# Antibody Fv variants against Arp2/3 complex subunit 5

The target was actin-related protein 2/3 complex subunit 5 from Anaeramoeba flamelloides. Its site comprised a helix near the C-terminus, the basic tail after it, and neighbouring helical residues.

Target sequence: MSLSQFLENPPYESEPQEKQRIYEQVINSLSDTADNKMKDTCNNLDTDQQDALMRYIYKGLENCDSSLKLLKWHGVLSEVAGLGCIMRVMSEKRKRVL

Starting antibody Fv: VH: QVQLQESGPGLVKPSETLSLTCTVSGFSINSYGVHWVRQAPGKGLEWLGVIFDPNLQFYNTPFTSRLTISVDTSKNQFSLKLSSVTAADTAVYYCARLDDGAFEHWGQGTLVTVSS VL: EIVLTQSPDFQSVTPKEKVTITCRASQSVGTNLHWYQQKPDQSPKLLIKHASTLQSGIPSRFSGSGSGTDFTLTINSLEAEDAATYYCQQLFGLLVTFGQGTKLEIK

Predicted complex (target, then binder):
């Protein structure tokens, strides 16, 4: 299952165990993506997918998973999606990926 | 059902502090940020700021020195204080909830008039 | 700050006609552009989310289109009840901004 497929239907309403399983797969996909592919990846996401990706980035940074790589993702996504992505994510804390 | 309701005094004297409360129901304040928007009579909508939790607020640039937005989590209440008001602060004040970047839920609004 | 400029500011329109309102952003906002209707003494009402997604309970005569910097709200057969002020709103940048509004009146 691709990164974009995971981001299409984020597990906001799923049980904690299912959230954890998907979270690990998303973080692995982000860790395995070459730095020079990040921008094209973000540009191919719609707004809902970009917001879901930002939620995974923040959770991964909170958990100290792949922190250097996730900081690079954060920079690229903020440029592509605009800083409004952060505002939208923080405005809806009910939408939890983990 | 999601509801937001503004309350506070309708008249405030110049140079004093405008103080409003937004009482929410139908959702947890831990789950959503609450935004404040105002509208001067006959004018457009102006975003004032947002609070996400007791320690994280963002204010629109013109208001950073005068605006305080706070939350009382035990009462499901949000508060707005705007200091040093003038006639230019006369407006209908709304609280609203953002869903996917848009305001789907608004309070009914409360008119505040700044006059001697 | 992302400035949203609506056109026209005001339009007097005949029932059953097609009405087009535009919103131009000072920089690209992707599809993070939303439309509201506001009648006198009422709160704004969300019509269109993300440029083109019609909200539940909104009549199908309303539609939205555009991406980037140029956006359009269309009312395909105006009804008398559509007399109102219309606003666009973005949240692509950090700060929420609204257009200045477009007032529609019935001839």

All structures and mutation effects were predicted by computer rather than measured. Numbering runs sequentially along each chain, not by an antibody scheme.

## Candidate 1

Heavy-chain Phe58 to Tyr was combined with light-chain Leu91 to Val and Leu94 to Ile. All three original residues touched target Met87; light-chain Leu91 also met target Gly84 and Arg88, and light-chain Leu94 met target Leu83.

This binder was predicted to greatly underperform the starting design. No reliable pose emerged, so the cause among these conservative changes remained unclear.

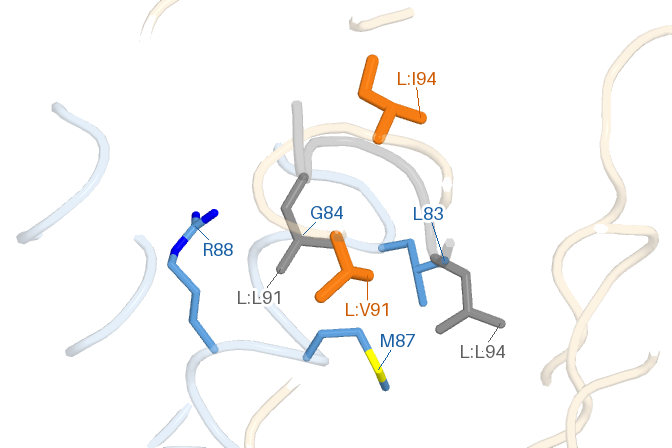
Light-chain Leu91 to Val and Leu94 to Ile near target Leu83, Met87 and Arg88, with old side chains gray, new ones orange and target residues blue. Throughout, dashed lines are the polar contacts of just the one model drawn; some don't hold up in repeat predictions, and the text doesn't count them.

## Candidate 2

Heavy-chain Ser31 to Asp changed a CDR-H1 residue that lay against target Arg94 and made backbone hydrogen bonds with target Lys93 and Arg94.

The predicted interaction benefited, and the mutation was carried forward. Asp kept those contacts and added a salt bridge to target Arg96, suggesting that negative charge here complemented the basic tail.

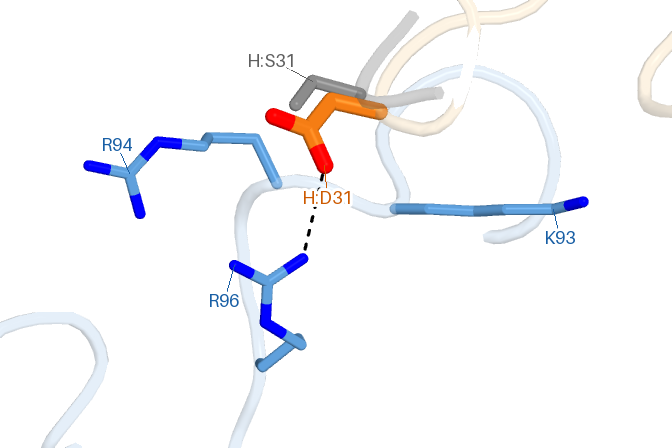
Heavy-chain Ser31 to Asp beside target Lys93, Arg94 and Arg96.

## Candidate 3

The mutations were light-chain Thr31 to Leu, Leu91 to Lys and Leu94 to Tyr. The threonine had grazed target Thr47, while the leucines covered target Leu83, Gly84, Met87 and Arg88.

Computed binding was far worse than for the best design so far, with no dependable pose. Lysine near target Arg88 may have been repelled, though it was not tested alone.

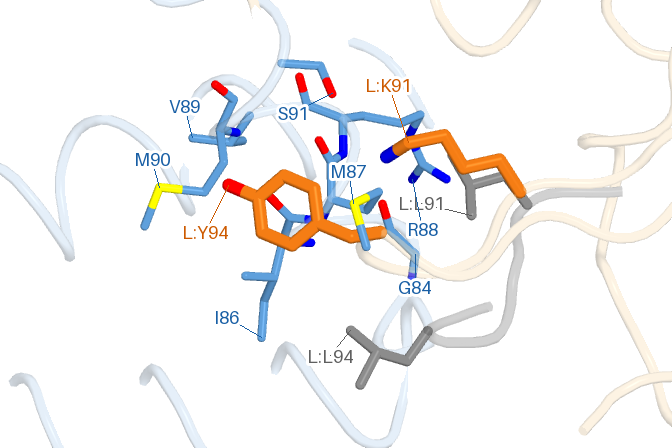
Light-chain Leu94 to Tyr and Leu91 to Lys, overlaid on the earlier pose, near target Met87 and Arg88.

## Candidate 4

Heavy-chain Gly101 to Gln added a side chain where CDR-H3 had only brushed target Arg88.

The modelled complex suggested looser binding. Gln hydrogen-bonded to target Glu92, but the pose shifted and heavy-chain Asp31 lost its backbone bonds to the tail. Accommodating the side chain apparently cost more than it gained.

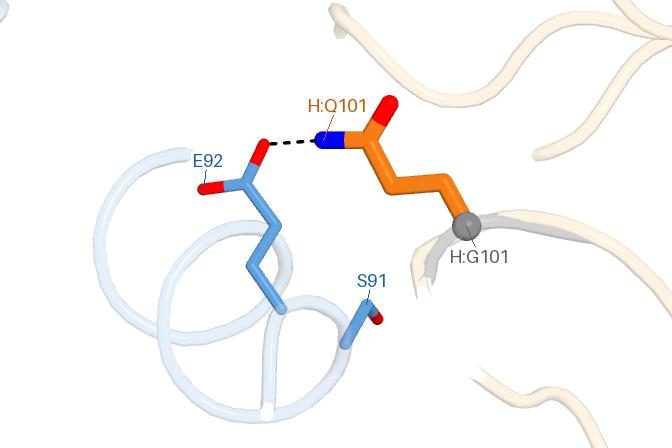
Heavy-chain Gly101 to Gln near target Ser91 and Glu92, with the old binder overlaid on the new pose.

## Candidate 5

Heavy-chain Asp31 to Ser, Gly33 to Tyr and Phe58 to Leu altered residues whose target partners included Arg96, Ser91 and Met87, respectively.

Predicted affinity fell below that of the best design so far. Tyr packed against target Ser91 and Lys93, but two salt bridges disappeared: heavy-chain Asp31 with target Arg96, and heavy-chain Asp53 with target Lys93. Undoing candidate 2 probably contributed.

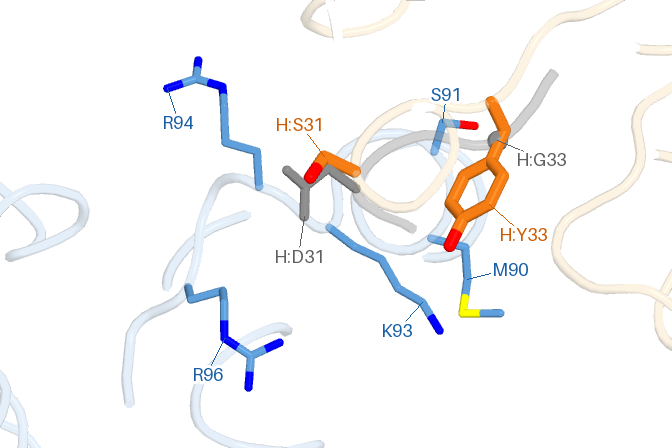
Heavy-chain Asp31 to Ser and Gly33 to Tyr near target Ser91, Lys93 and Arg96.

## Candidate 6

Light-chain Asn32 to Asp put a charge on a CDR-L1 residue that hydrogen-bonded to target Arg88.

With this mutation, binding was expected to go down. A salt bridge replaced the hydrogen bond, so the contacts did not explain the loss. Stripping water from the carboxylate may have outweighed the attraction.

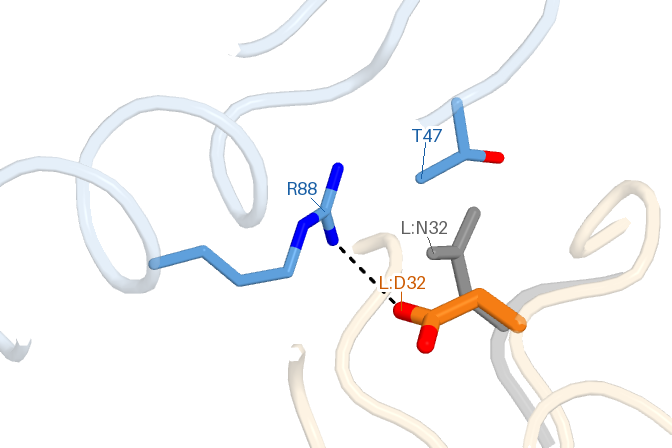
Light-chain Asn32 to Asp beside target Thr47 and Arg88.

## Candidate 7

Light-chain Gly93 to Leu changed a CDR-L3 residue that bonded backbone to backbone with target Gly84.

The variant was predicted to fall far short of the best design so far and could not be placed reliably. This loop probably needed glycine's small size or backbone freedom.

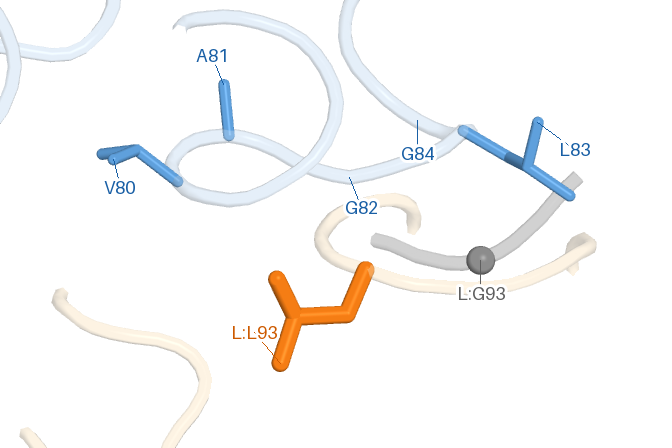
Light-chain Gly93 to Leu near target Val80 through Gly84.

## Candidate 8

Heavy-chain Asp31 to Trp, Phe52 to Ser and Gly101 to Trp came together. Asp had held the target's tail, Phe had covered target Met87, Met90 and Ser91, and Gly had skimmed target Arg88.

The computed interaction suffered severely, leaving no trustworthy pose. Lost charge pairing, lost hydrophobic packing and crowding were all plausible causes.

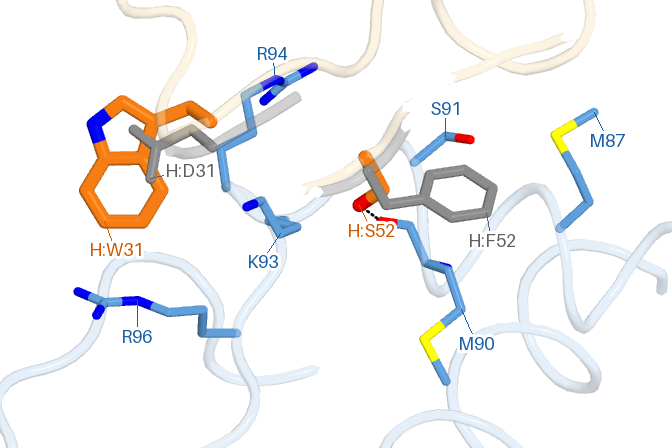
Heavy-chain Asp31 to Trp and Phe52 to Ser near target Met87, Met90, Arg94 and Arg96.

## Candidate 9

Heavy-chain Asn30 to Asp altered a residue that scarcely reached target Lys93.

Predicted binding was about on par with the best design so far, which was retained. Asp remained equally peripheral, presumably too distant for useful charge pairing.

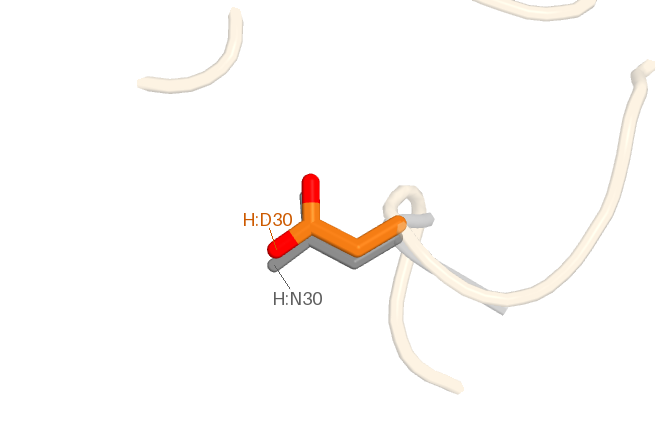
Heavy-chain Asn30 to Asp, with no target residue close enough to draw.

## Candidate 10

Heavy-chain Gly33 to Arg and Leu98 to Asn accompanied light-chain Gly93 to Arg. The glycines had made backbone bonds with target Ser91 and Gly84, respectively, and the leucine had rested on target Arg88 and Ser91.

Modelling suggested much looser binding and gave no credible pose. Arginines probably fitted poorly where backbones approached so closely, although no single mutation could be blamed.

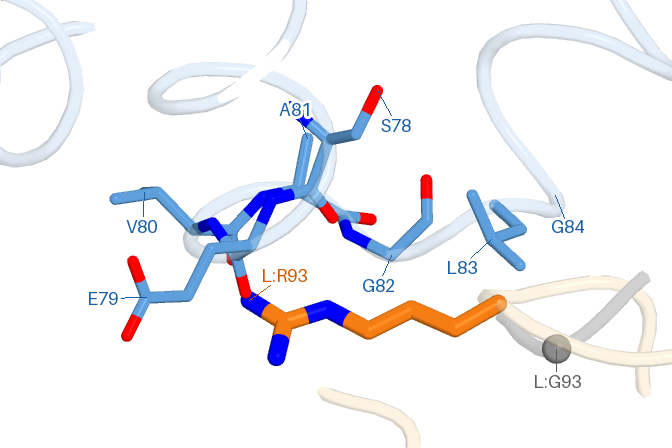
Light-chain Gly93 to Arg, overlaid on the earlier pose, near target Ser78 through Gly84.

## Candidate 11

The mutations were light-chain Thr31 to Lys, Leu91 to Asn and Leu94 to Ile. The threonine had grazed target Thr47, and the leucines had lain against target Leu83, Gly84, Met87 and Arg88.

Predicted affinity far exceeded that of the best design so far, and all three were carried forward. Lys and Ile kept their predecessors' contacts, while Asn lost the packing but retained a backbone hydrogen bond to target Arg88.

Elsewhere, heavy-chain Leu98 and Gly101 gained contacts with target Glu92, and heavy-chain Asp100 no longer sat near the like-charged target Asp48. These adjustments may have outweighed a lost salt bridge to target Lys93 and a lost backbone bond to target Gly84, but no mutation's effect was isolated.

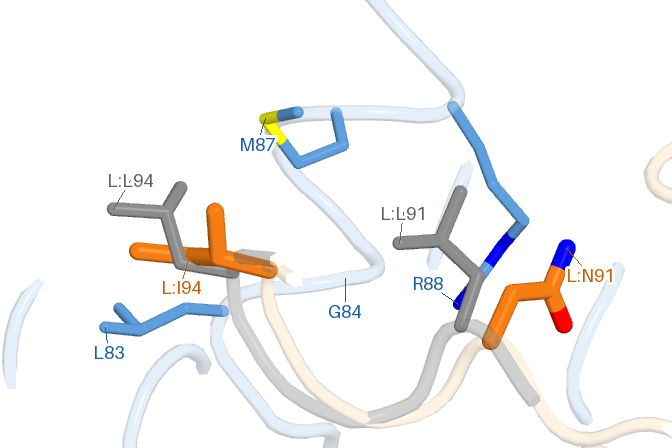
Light-chain Leu91 to Asn and Leu94 to Ile near target Leu83, Met87 and Arg88.

## Candidate 12

Heavy-chain Phe52 to Thr and Asp53 to Trp joined light-chain Ile94 to Trp. Phe had covered target Met87, Met90 and Ser91, Asp had brushed target Lys93, and Ile had touched target Leu83 and Met87.

With these changes, binding was expected to drop sharply. Both tryptophans made new contacts, but Thr did not reach target Met87. Losing the aromatic ring there may have contributed, as in candidate 8.

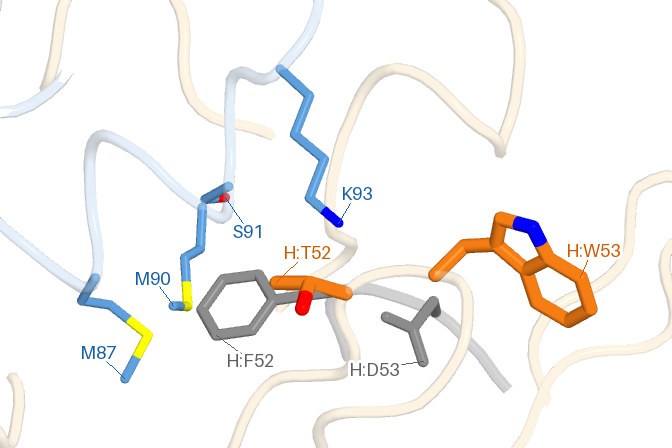
Heavy-chain Phe52 to Thr and Asp53 to Trp near target Met87, Met90 and Lys93.

## Candidate 13

Heavy-chain Asn30 to Asp was combined with light-chain Asn32 to Tyr and Ile94 to Leu. The old residues had, respectively, grazed target Lys93, hydrogen-bonded to target Arg88, and touched target Leu83 and Met87.

This binder was predicted to outperform the best design so far, and all three mutations were kept. Tyr packed against target Thr47, Ala81 and Arg88 and hydrogen-bonded to target Gln50 and Arg88. The other two positions kept their contacts, so the ring and hydroxyl offered a plausible explanation, though Tyr was not tested alone.

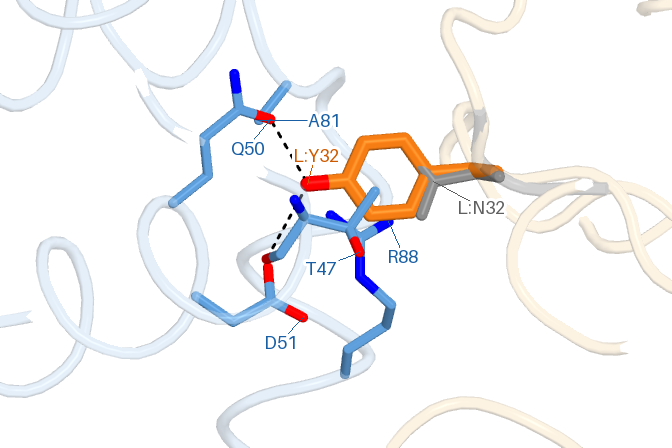
Light-chain Asn32 to Tyr among target Thr47, Gln50, Ala81 and Arg88.

## Candidate 14

Heavy-chain Gly101 to Tyr replaced a residue that made a backbone hydrogen bond to target Glu92.

The predicted interaction suffered heavily. Tyr kept that bond and added contacts with target Asp51, Arg55, Arg88 and Glu92, so lost contacts were not the explanation. A bulky ring may have crowded this charged patch or shielded it from water.

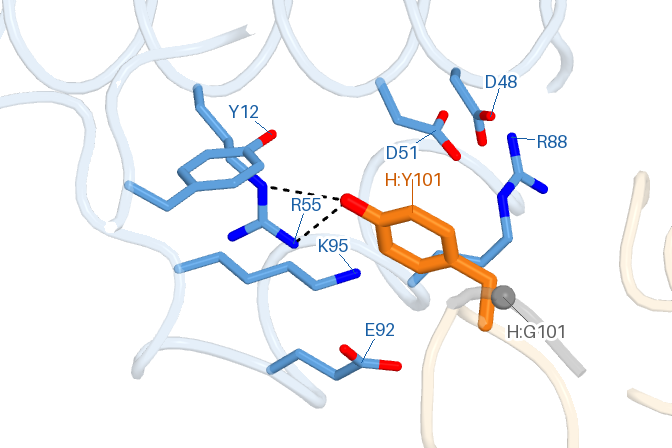
Heavy-chain Gly101 to Tyr among target Asp51, Arg55, Arg88 and Glu92.

## Candidate 15

Heavy-chain Leu98 to Asn came with light-chain Tyr32 to Ala and Asn91 to Arg. The leucine had touched target Ser91 and Glu92, and both light-chain residues had engaged target Arg88.

Computed binding was far worse than for the best design so far, and the pose was uncertain. Removing packing while placing a positive charge beside target Arg88 could have been responsible.

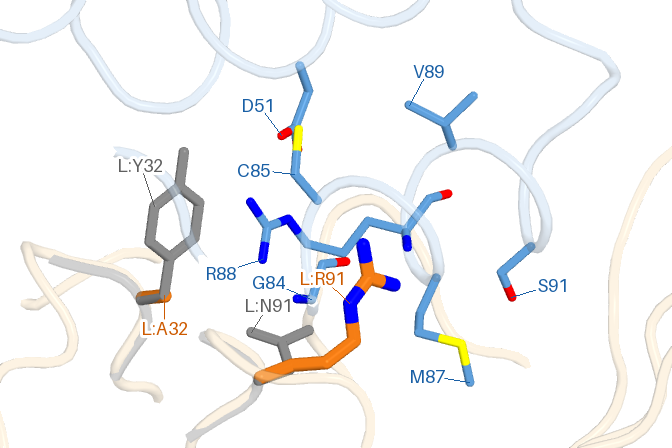
Light-chain Tyr32 to Ala and Asn91 to Arg, overlaid on the earlier pose, near target Asp51, Met87 and Arg88.

## Candidate 16

Light-chain Tyr32 to Trp exchanged the ring that contacted target Thr47, Gln50, Ala81 and Arg88.

The modelled complex indicated much weaker binding. Trp still lay against target Thr47 and Arg88 but lost the hydrogen bonds and the contact with target Ala81. Tyrosine's shape and hydroxyl therefore seemed to matter beyond aromatic character alone.

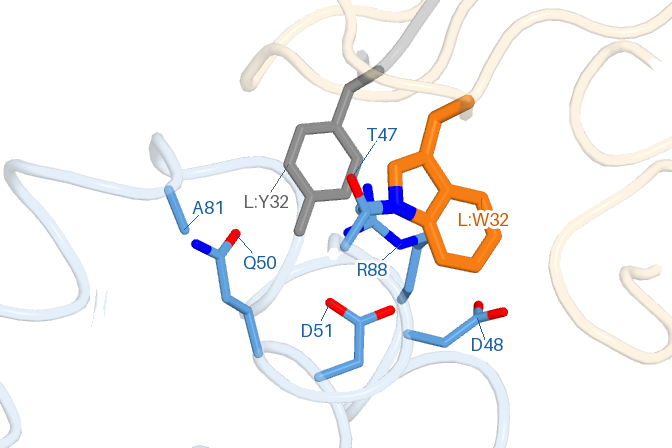
Light-chain Tyr32 to Trp near target Thr47, Gln50, Ala81 and Arg88.

## Candidate 17

Heavy-chain Leu98 to Val accompanied light-chain Phe92 to His and Gly93 to Asp. Leu had touched target Ser91 and Glu92. Phe had covered target Val80 through Gly82 and made backbone bonds with target Leu83 and Gly84, which Gly only brushed.

Predicted affinity fell far below that of the best design so far. The pose shifted, Val scarcely reached target Ser91, and His traded the old contacts for a backbone bond to target Arg88. Heavy-chain Asp31 also lost its backbone bonds to the tail, suggesting that the combined disturbance spread across the interface.

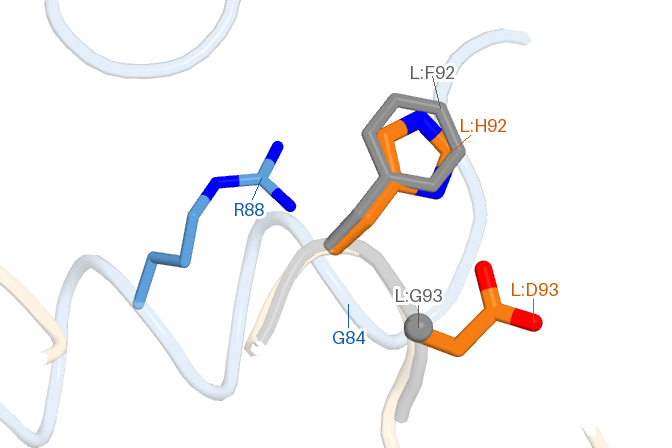
Light-chain Phe92 to His and Gly93 to Asp near target Gly84 and Arg88, with the old binder overlaid on the new pose.

## What the predictions favored

Candidate 13 was the best overall, with predicted binding far better than the start. It carried heavy-chain Asn30 to Asp and Ser31 to Asp, plus light-chain Thr31 to Lys, Asn32 to Tyr and Leu91 to Asn.

Final sequence: VH: QVQLQESGPGLVKPSETLSLTCTVSGFSIDDYGVHWVRQAPGKGLEWLGVIFDPNLQFYNTPFTSRLTISVDTSKNQFSLKLSSVTAADTAVYYCARLDDGAFEHWGQGTLVTVSS VL: EIVLTQSPDFQSVTPKEKVTITCRASQSVGKYLHWYQQKPDQSPKLLIKHASTLQSGIPSRFSGSGSGTDFTLTINSLEAEDAATYYCQQNFGLLVTFGQGTKLEIK

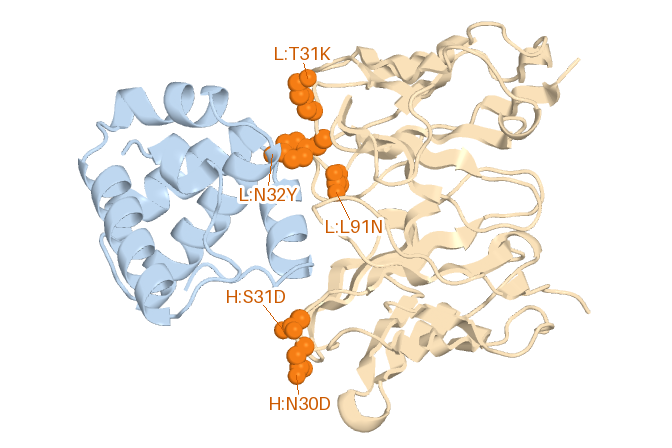
The final complex, with the target pale blue, the binder pale orange and side chains differing from the start as orange spheres.

Along the target's basic tail, the predictions favored heavy-chain Asp31, which combined backbone bonds with a salt bridge. The hydrophobic face formed by target Leu83, Met87 and Met90 was covered by nonpolar heavy-chain Phe52 and Phe58 and light-chain Leu94, where Ile also served. Light-chain Phe92 and heavy-chain Leu98 packed at either end of that helix. Around target Arg88, the favored partners were neutral and polar: light-chain Tyr32 and Asn91, although the latter was only tested in combination.

The predictions argued against enlarging heavy-chain Gly101 or light-chain Gly93, and against Asp or Trp at light-chain position 32. Combinations that enlarged heavy-chain Gly33, shrank heavy-chain Phe52 or Leu98, or put positive charge at light-chain position 91 also fared poorly. Extra contacts or a new salt bridge did not by themselves ensure better predicted binding.